Nanobody variants against an acyl-CoA thioester hydrolase

The target is an acyl-CoA thioester hydrolase, an enzyme that cleaves acyl-CoA into a free acid and coenzyme A. The site spans a helical face, neighbouring strands and a loop, mixing hydrophobic side chains with polar and charged ones.

Target sequence: MTSTAIPHSFPIGIDPADIDFMGHVNNASYLKWVQAAVISHWQRLAPADAVASHLWVALKHEITYRKPAFLDDEVIATVLLEKVQGARAFYETIIRRGEDVLAEVRSSWCCLDAETLRPARLTDSVIEHFYPPRD

Starting nanobody sequence: QVQLVESGGGMVQPGGSLRLSCAASGFTVGSSYMSWVRRAPGKGPEWVSIIDGAFPVTIYADSVKGRFTISRDNAKNTLYLQMNSLKPEDTALYYCARIDVEDPEVTTYWGQGTQVTVSS

Modelled complex:
């Protein structure tokens, strides 16, 4: 069984401080958006006790920049959980302005036990919250 | 070689404020995941806040949102926790932690803690 995980849409607030000398959003700003969007996805879908007992740290982001973003753009990040392997989760985040894809991001994250701050496996019961109900 | 030294704890009345500091050596605070964790009397550790090493993304436990602020001063290589509107349930030993994501095992380093006591 592998249905498609529930996607999460996260509106991006573009700050004037995000704009570089070339008049568009600094490439580094995309990473902070991705991190906020992924954490929001976890907090929205995971059970409250799992949110309270787990933390996430990013291990790697791979970003493909397609088009620039500008201060007046309405930008949305769409986050999708691709898979979980032990304590690690793999995400795809697509950053869009309307139908235009601005960036495509693949990320890996490590789940930590909030008490020990050491890697912690995610249980199947927690992971299932990220997928549509079955039956 | 990694060292974390917390300070700034003390006794304060309910509604008061304290600022905790964590002086770091052996690594750069501005490029590391850093966290505050507290342990109340008779209870297990409770995560308080985390700050991303590269970007200004901060996350807080629900019990402290709106009252506590995590921050850092890269020039002093120091992590801070500003605690406002303190309550008796905030009484705890507060620890600073560094989470090393460049280590394949994701090693975490701890300070010795600083005591915060909130009482009338």
């Amino acid at each position: 069984m592998t249905s498609t995980a529930i996607p999460h849409s996260f509106p991006i607030g573009i700050d004037p401080a995000d704009i570089d000398f070339m008049g568009h959003v600094n490439n580094a700003s995309y990473l902070k958006w991705v991190q906020a969007a992924v954490i929001s996805h976890w907090q929205r879908l995971a059970p409250a006790d799992a949110v309270a007992s787990h933390l996430w740290v990013a291990l790697k982001h791979e970003i493909t920049y397609r088009k620039p973003a500008f201060l007046d753009d309405e930008v949305i990040a769409t986050v999708l959980l691709e898979k979980v392997q032990g304590a690690r989760a793999f995400y795809e985040t697509i950053i869009r302005r309307g139908e235009d894809v601005l960036a495509e991001v693949r990320s890996s994250w490590c789940c930590l036990d909030a008490e020990t701050l050491r890697p912690a496996r995610l249980t199947d019961s927690v992971i299932e919250h990220f997928y549509p109900p079955r039956d | 070689q990694v060292q974390l030294v917390e300070s700034g704890g003390g006794m304060v009345q309910p509604g008061g404020s304290l600022r905790l500091s964590c002086a770091a050596s052996g690594f750069t605070v501005g490029s590391s995941y850093m966290s505050w964790v507290r342990r109340a009397p008779g209870k297990g550790p409770e995560w308080v806040s985390i700050i991303d090493g590269a970007f200004p993304v901060t996350i807080y436990a629900d019990s402290v949102k709106g009252r506590f602020t995590i921050s850092r001063d890269n020039a002093k290589n120091t992590l801070y926790l500003q605690m406002n509107s303190l309550k008796p349930e905030d009484t705890a030993l507060y620890y600073c932690a560094r989470i090393d994501v460049e280590d394949p095992e994701v090693t975490t380093y701890w300070g010795q803690g600083t005591q915060v006591t909130v009482s009338s």

Every structure and binding outcome described here is a computed prediction, not a measurement. Residues are numbered sequentially along each chain, not by an antibody scheme, and CDR1, CDR2 and CDR3 are the binder's variable loops. Each variant is made from, and compared with, the best design so far, called the baseline.

Problem 1. In the binder's CDR3, Val106 rests on target Pro119, while Thr108 lies against target Leu117 and hydrogen-bonds to its backbone. What do Val106Trp and Thr108Leu do together? Solution. The modelled interaction gets much weaker, and the starting design remains the baseline. No reliable binding pose emerges. Tryptophan may be too bulky, and a leucine side chain cannot make threonine's hydrogen bond, but the two effects cannot be separated.

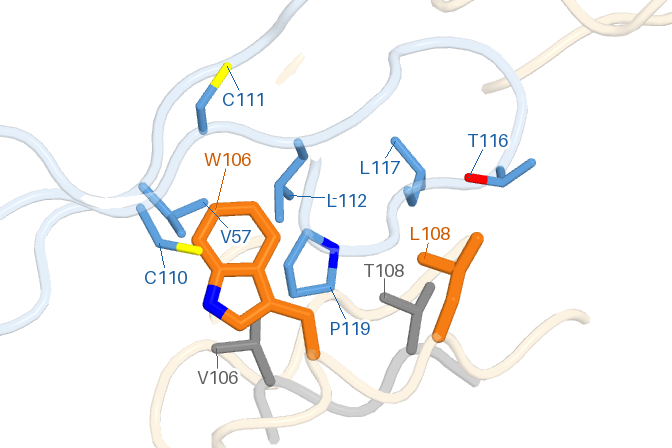
Val106Trp and Thr108Leu laid onto the earlier design's pose, with old side chains gray, new ones orange, and target residues, including Leu112, Leu117 and Pro119, blue. Throughout, dashed lines are the polar contacts of just the one model drawn; a bond that most other predictions lack is treated as absent in the text.

Problem 2. Binder Ile50, in CDR2, only grazes target Val57, and binder Thr108 bonds to the backbone of target Leu117. How does a variant with Ile50Phe and Thr108Val fare? Solution. Predicted binding weakens, so neither edit is kept. The binder cannot be placed with confidence, leaving both the added ring and the missing hydroxyl as possible causes.

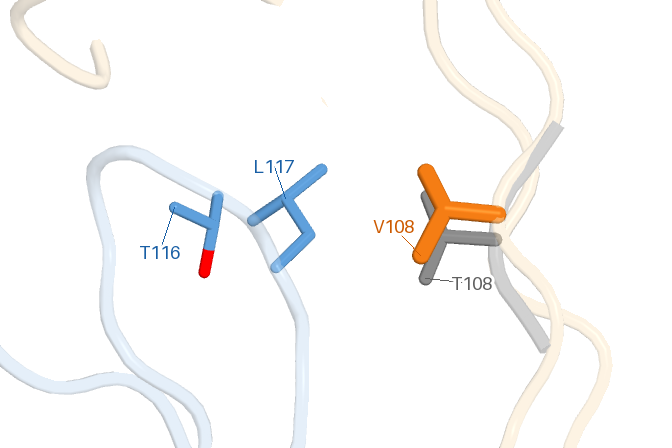
Thr108Val beside target Thr116 and Leu117.

Problem 3. Pro104, in the binder's CDR3, makes only glancing contact with target Arg88. What follows from Pro104Glu? Solution. The modelled interaction gets stronger, and Glu104 joins the baseline. It lies against target Leu59 and Lys60 and engages target Arg88 through a salt bridge and a backbone hydrogen bond. Binder Glu105 also gains a salt bridge to that arginine, although binder Ile99 loses contact with target Val57. An acidic side chain probably suits this basic patch, and removing proline may help the loop adjust.

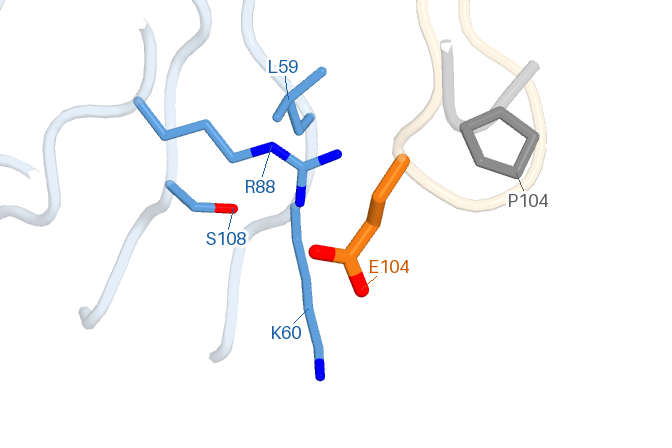
Pro104Glu with target Leu59, Lys60 and Arg88, the old binder laid onto the new pose.

Problem 4. The ring of binder Phe55, in CDR2, sits against Leu31, Lys32 and Gln35 on the target's helical face. What is the effect of Phe55Ile? Solution. The modelled interaction is about as strong as before, and the baseline keeps phenylalanine. Isoleucine touches the same three residues, and binder Val57 picks up a contact with target Lys32. This suggests that hydrophobic bulk serves here, with or without an aromatic ring.

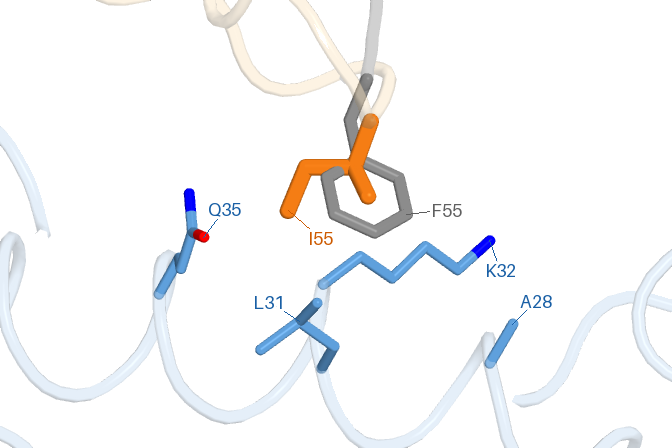
Phe55Ile among target Ala28, Leu31, Lys32 and Gln35.

Problem 5. Binder Thr108 hydrogen-bonds to the target loop at the backbone of Leu117. What happens with Thr108Val alone? Solution. The result is a weaker modelled interaction, so threonine stays. Valine touches target Leu117 but makes no hydrogen bond. Because the two side chains are similar in shape, with a methyl replacing a hydroxyl, the missing bond is the likely cause.

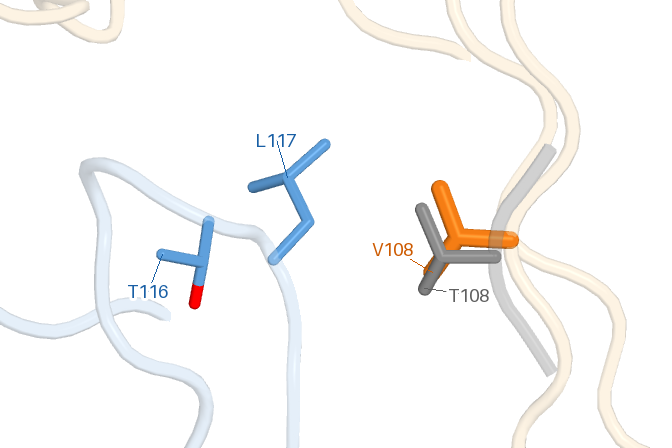
Thr108Val next to target loop residues Thr116 and Leu117.

Problem 6. Ile99, in the binder's CDR3, nestles against target Leu112 and Leu117. How does Ile99Phe compare? Solution. Predicted binding falls sharply, and the edit is dropped. There is no dependable pose from which to read new contacts. Both side chains are hydrophobic, so a plausible inference is that the larger, rigid ring fits poorly beside the two leucines.

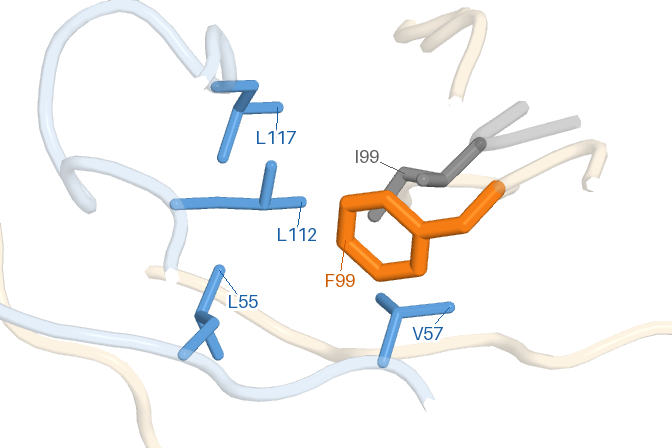
Ile99Phe with target Leu55, Val57, Leu112 and Leu117.

Problem 7. Binder Tyr33, in CDR1, meets a target strand, covering Val57 and hydrogen-bonding to the backbone of Ala58. What does Tyr33Met do? Solution. It makes the modelled interaction far weaker, and tyrosine is retained. Flexible methionine has neither the ring nor the hydroxyl, but with the variant's placement uncertain, the contacts cannot show which difference matters.

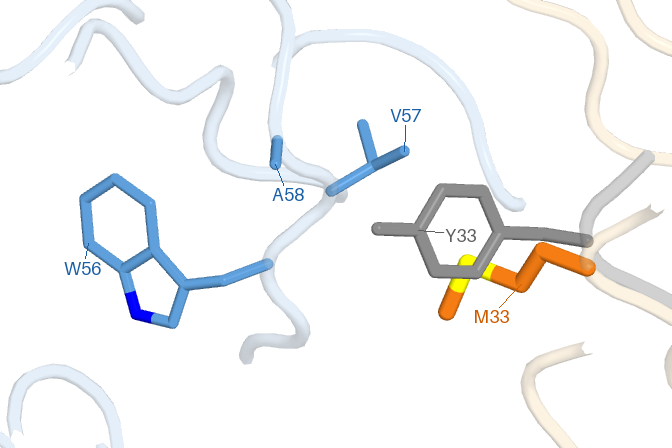
Tyr33Met beside target Trp56, Val57 and Ala58.

Problem 8. Binder Tyr33 contacts target Val57 and Ala58, while binder Ile99 contacts target Leu112 and Leu117. What comes of combining Tyr33Glu and Ile99Glu? Solution. The baseline stands, since the modelled interaction becomes much weaker and no convincing pose is found. Burying two negative charges against a largely hydrophobic surface is probably costly, though neither edit can be blamed individually.

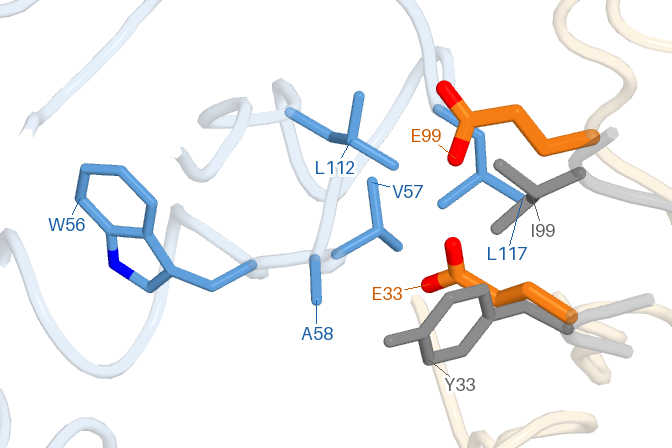
Tyr33Glu and Ile99Glu laid onto the earlier design's pose, with target Val57, Ala58, Leu112 and Leu117.

Problem 9. In the binder's CDR2, Asp52 hydrogen-bonds to target Gln35, and Ile59 just brushes target Ile39. What is the result of Asp52Tyr with Ile59Leu? Solution. The pair strengthens the modelled interaction, and both edits are carried forward. Tyr52 trades the hydrogen bond for packing against target Gln35, while the new leucine settles onto target Ile39. Fuller coverage of the helical face may explain the gain, but each edit's share is unknown.

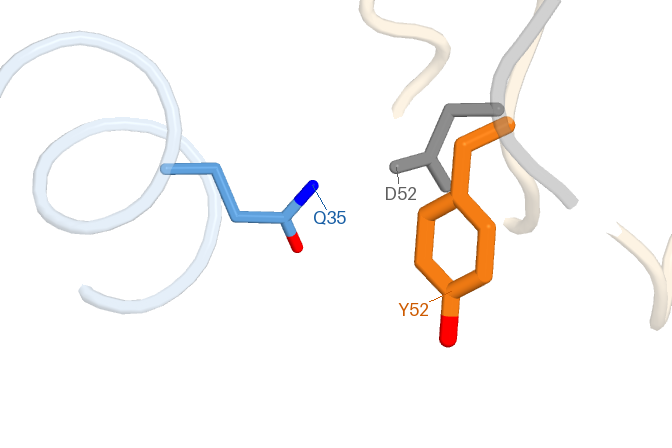
Asp52Tyr beside target Gln35.

Problem 10. In this baseline, binder Tyr33 still lies on target Val57 and bonds to the backbone of target Ala58. How does Tyr33Asn fare? Solution. Predicted binding is essentially unchanged, and the baseline keeps tyrosine. Asparagine touches target Val57 without making the backbone bond. Binder Tyr52 now also reaches that valine, while binder Phe55 leaves target Ala28. The hydrogen bond thus seems dispensable in this setting, perhaps because Tyr52 supplies compensating contact.

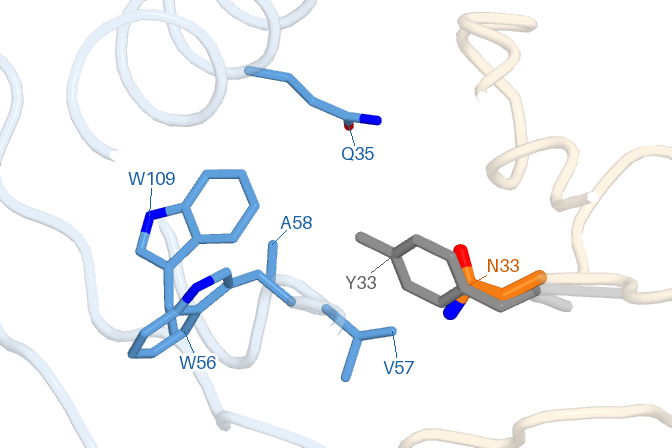
Tyr33Asn with target Gln35, Trp56, Val57 and Ala58.

Problem 11. Binder Ile50 has no consistent target contact at this stage, whereas binder Thr108 touches target Leu117 and bonds to its backbone. What do Ile50Thr and Thr108Ile do? Solution. A far weaker modelled interaction results, with no trustworthy pose, and both edits are discarded. Losing the hydroxyl at position 108 probably contributes, as with valine, but isoleucine's extra bulk or the edit at position 50 may add to the cost.

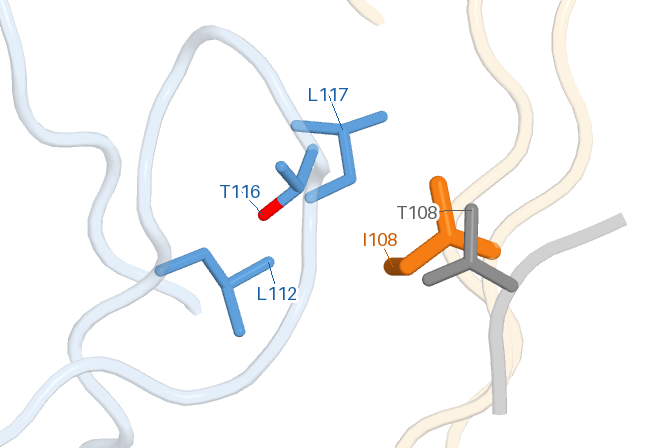
Thr108Ile near target Leu112, Thr116 and Leu117.

Problem 12. Ser35, in the binder's CDR1, scarcely reaches target Leu117. What happens with Ser35Phe? Solution. The modelled interaction gets weaker, so serine stays. The ring does press against target Leu117, and binder Ile50 and Ile99 gain contacts with target Leu55 and Val57, respectively. However, binder Val37, Trp47 and Tyr52 lose their respective contacts with target Leu117, Ala114 and Gln35. The added bulk seems to shift the interface, disrupting more useful packing than it creates.

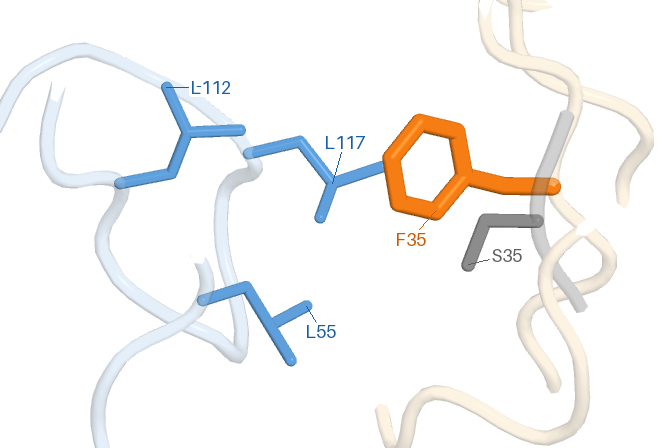
Ser35Phe with target Leu55, Leu112 and Leu117.

Problem 13. Binder Tyr33 offers packing to target Val57 and a hydrogen bond to the backbone of target Ala58. What is the effect of Tyr33Leu? Solution. Modelled binding is much weaker, and the edit is set aside. No well-defined pose is available to explain why. Taken with methionine and asparagine, the result suggests that hydrophobicity alone does not meet this position's needs.

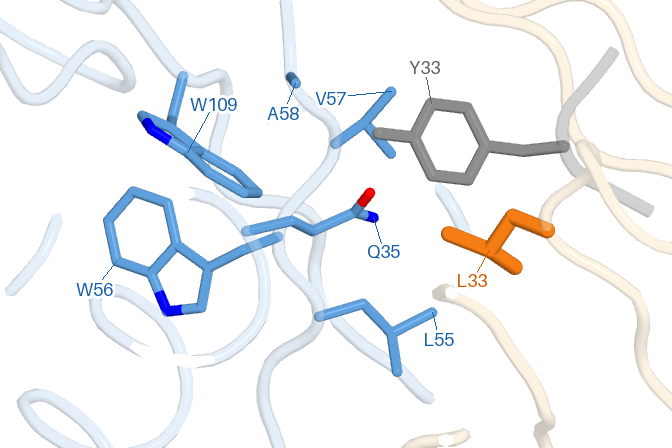
Tyr33Leu near target Leu55, Trp56, Val57 and Ala58.

Problem 14. Binder Tyr33 engages target Val57 and Ala58, and binder Tyr52 leans on target Gln35. How does a variant with Tyr33Ala and Tyr52Asp compare? Solution. Its modelled interaction is weaker, so both tyrosines remain. Alanine hardly reaches target Val57, and Asp52 restores the earlier hydrogen bond to target Gln35. That bond probably cannot offset the packing of two rings, although their separate contributions are unresolved.

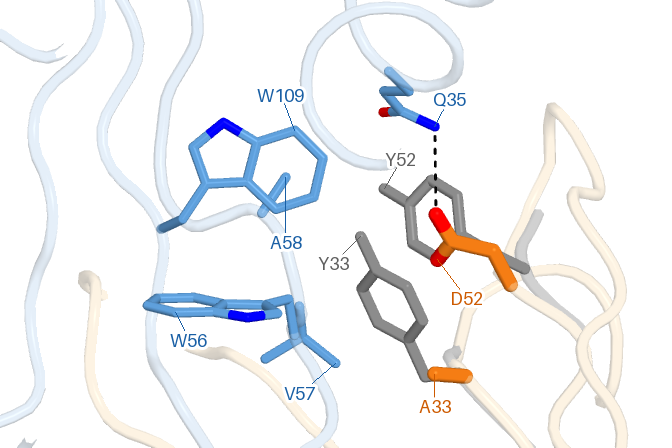
Tyr33Ala and Tyr52Asp with target Gln35, Val57 and Ala58.

Problem 15. The binder's own Val57, in CDR2, lightly touches target Gln35. What follows from Val57Met? Solution. The modelled interaction gets much stronger, and this variant becomes the baseline. Methionine lies across target Gln35 and Ile39. Binder Ile50 now meets target Leu55, binder Tyr52 reaches target Ile39, and the backbone of binder Phe55 hydrogen-bonds to target Gln35, though binder Val106 leaves target Pro119. The longer, flexible side chain probably spans a gap and helps seat CDR2 on the helical face.

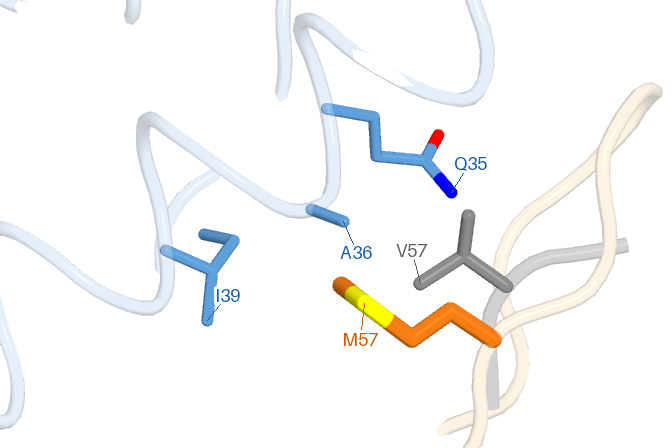
Val57Met beside target Gln35, Ala36 and Ile39.

Problem 16. Binder Phe55 covers target Ala28, Leu31 and Lys32, and its backbone bonds to target Gln35. Binder Glu104 touches target Leu59 and Lys60 and pairs with target Arg88. What do Phe55Arg and Glu104Lys do? Solution. They greatly weaken the modelled interaction and are not kept. Arg55 forms a salt bridge with target Asp18 and a hydrogen bond to target Ser29, but sits near target Lys32. Lys104 keeps the contact with target Leu59 and the backbone bond to target Arg88, yet loses the salt bridge and lies near target Lys60. Binder Tyr52 also loses contact with target Ile39 and a bond to the backbone of target Trp56. Repulsion between positive charges, at either position or both, likely compounds these losses.

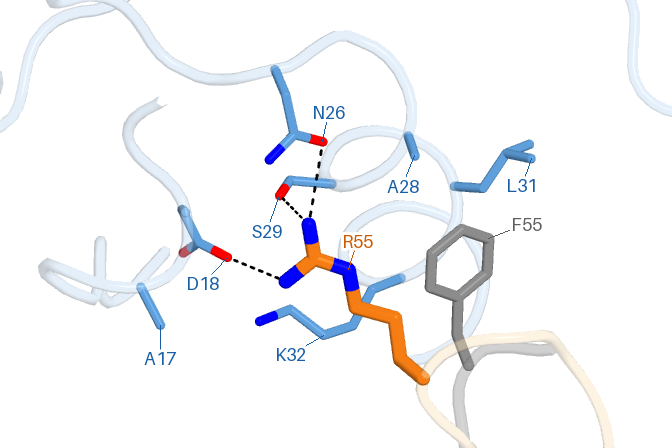
Phe55Arg with target Asp18, Ala28, Ser29, Leu31 and Lys32.

Problem 17. Binder Tyr33 rests on target Val57 and bonds to target Ala58, while binder Ile99 meets target Leu112 and Leu117. What is the outcome of Tyr33Phe with Ile99Val? Solution. Predicted binding is far weaker, leaving the baseline in place. Phe33 touches target Leu55, Val57 and Leu112 without the hydrogen bond, and Val99 keeps both of isoleucine's partners. Binder Tyr52 moves from target Gln35 and Ile39 to target Val57 and the Ala58 backbone, and binder Val37 loses target Leu117. These modest edits may together draw Tyr52 away from useful helix contacts.

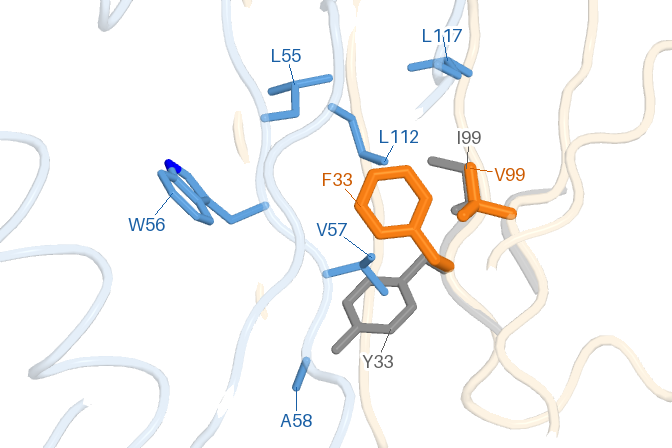
Tyr33Phe and Ile99Val among target Leu55, Val57, Ala58, Leu112 and Leu117.

Problem 18. Binder Tyr33 contacts target Val57 and hydrogen-bonds to the backbone of target Ala58. What does Tyr33Phe do by itself? Solution. The modelled interaction weakens, and tyrosine stays. Phenylalanine lies against both residues but cannot make the bond. Binder Ile99 gains contact with target Val57, while binder Val106 loses target Leu112. The hydroxyl appears useful when a ring occupies this position, and the larger drop in the previous variant suggests that Ile99Val adds a cost there.

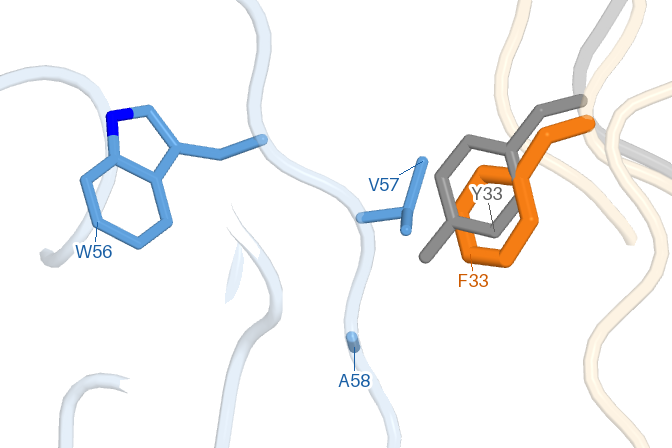
Tyr33Phe beside target Trp56, Val57 and Ala58.

The best design overall is the variant from Problem 15, carrying Asp52Tyr, Val57Met, Ile59Leu and Pro104Glu. Its modelled interaction is much stronger than that of the starting design, and its interface is predicted with confidence.

Final nanobody sequence: QVQLVESGGGMVQPGGSLRLSCAASGFTVGSSYMSWVRRAPGKGPEWVSIIYGAFPMTLYADSVKGRFTISRDNAKNTLYLQMNSLKPEDTALYYCARIDVEDEEVTTYWGQGTQVTVSS

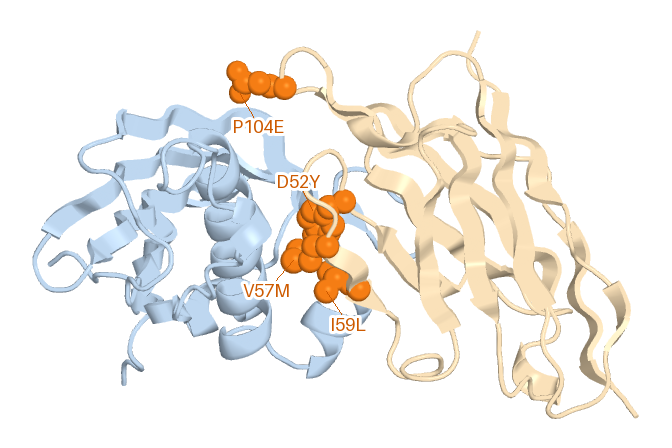
The whole final complex, with the target pale blue, the binder pale orange and the side chains that differ from the start as orange spheres.

On the target's helical face, the predictions favor sizeable, uncharged side chains from CDR2. Binder Met57 and Tyr52 cover target Gln35 and Ile39, and a hydrophobic residue at binder position 55 covers target Leu31 and Lys32, with isoleucine matching phenylalanine where tested. Leucine at binder position 59 accompanies Tyr52, but its own value is unproven. Near target Lys60 and Arg88, the preference is for negative charge, with binder Glu104 and Glu105 both pairing with the arginine.

Across the strands and loop, the predictions favor close fit and hydrogen bonds to the target backbone. That means binder Ile99 against target Leu112 and Leu117, binder Thr108 bonded to target Leu117, and binder Tyr33 at target Val57 and Ala58, where asparagine is the only replacement tried that holds level. Binder Val101 and Val106, with framework residues Val37, Pro45, Trp47 and Trp110, supply the surrounding packing.

The predictions argue against phenylalanine at binder positions 35 and 99, methionine, leucine or phenylalanine at 33, and removal of the hydroxyl at 108. On the less direct evidence of paired edits, they also discourage acidic residues at 33 and 99 and basic residues at 55 and 104.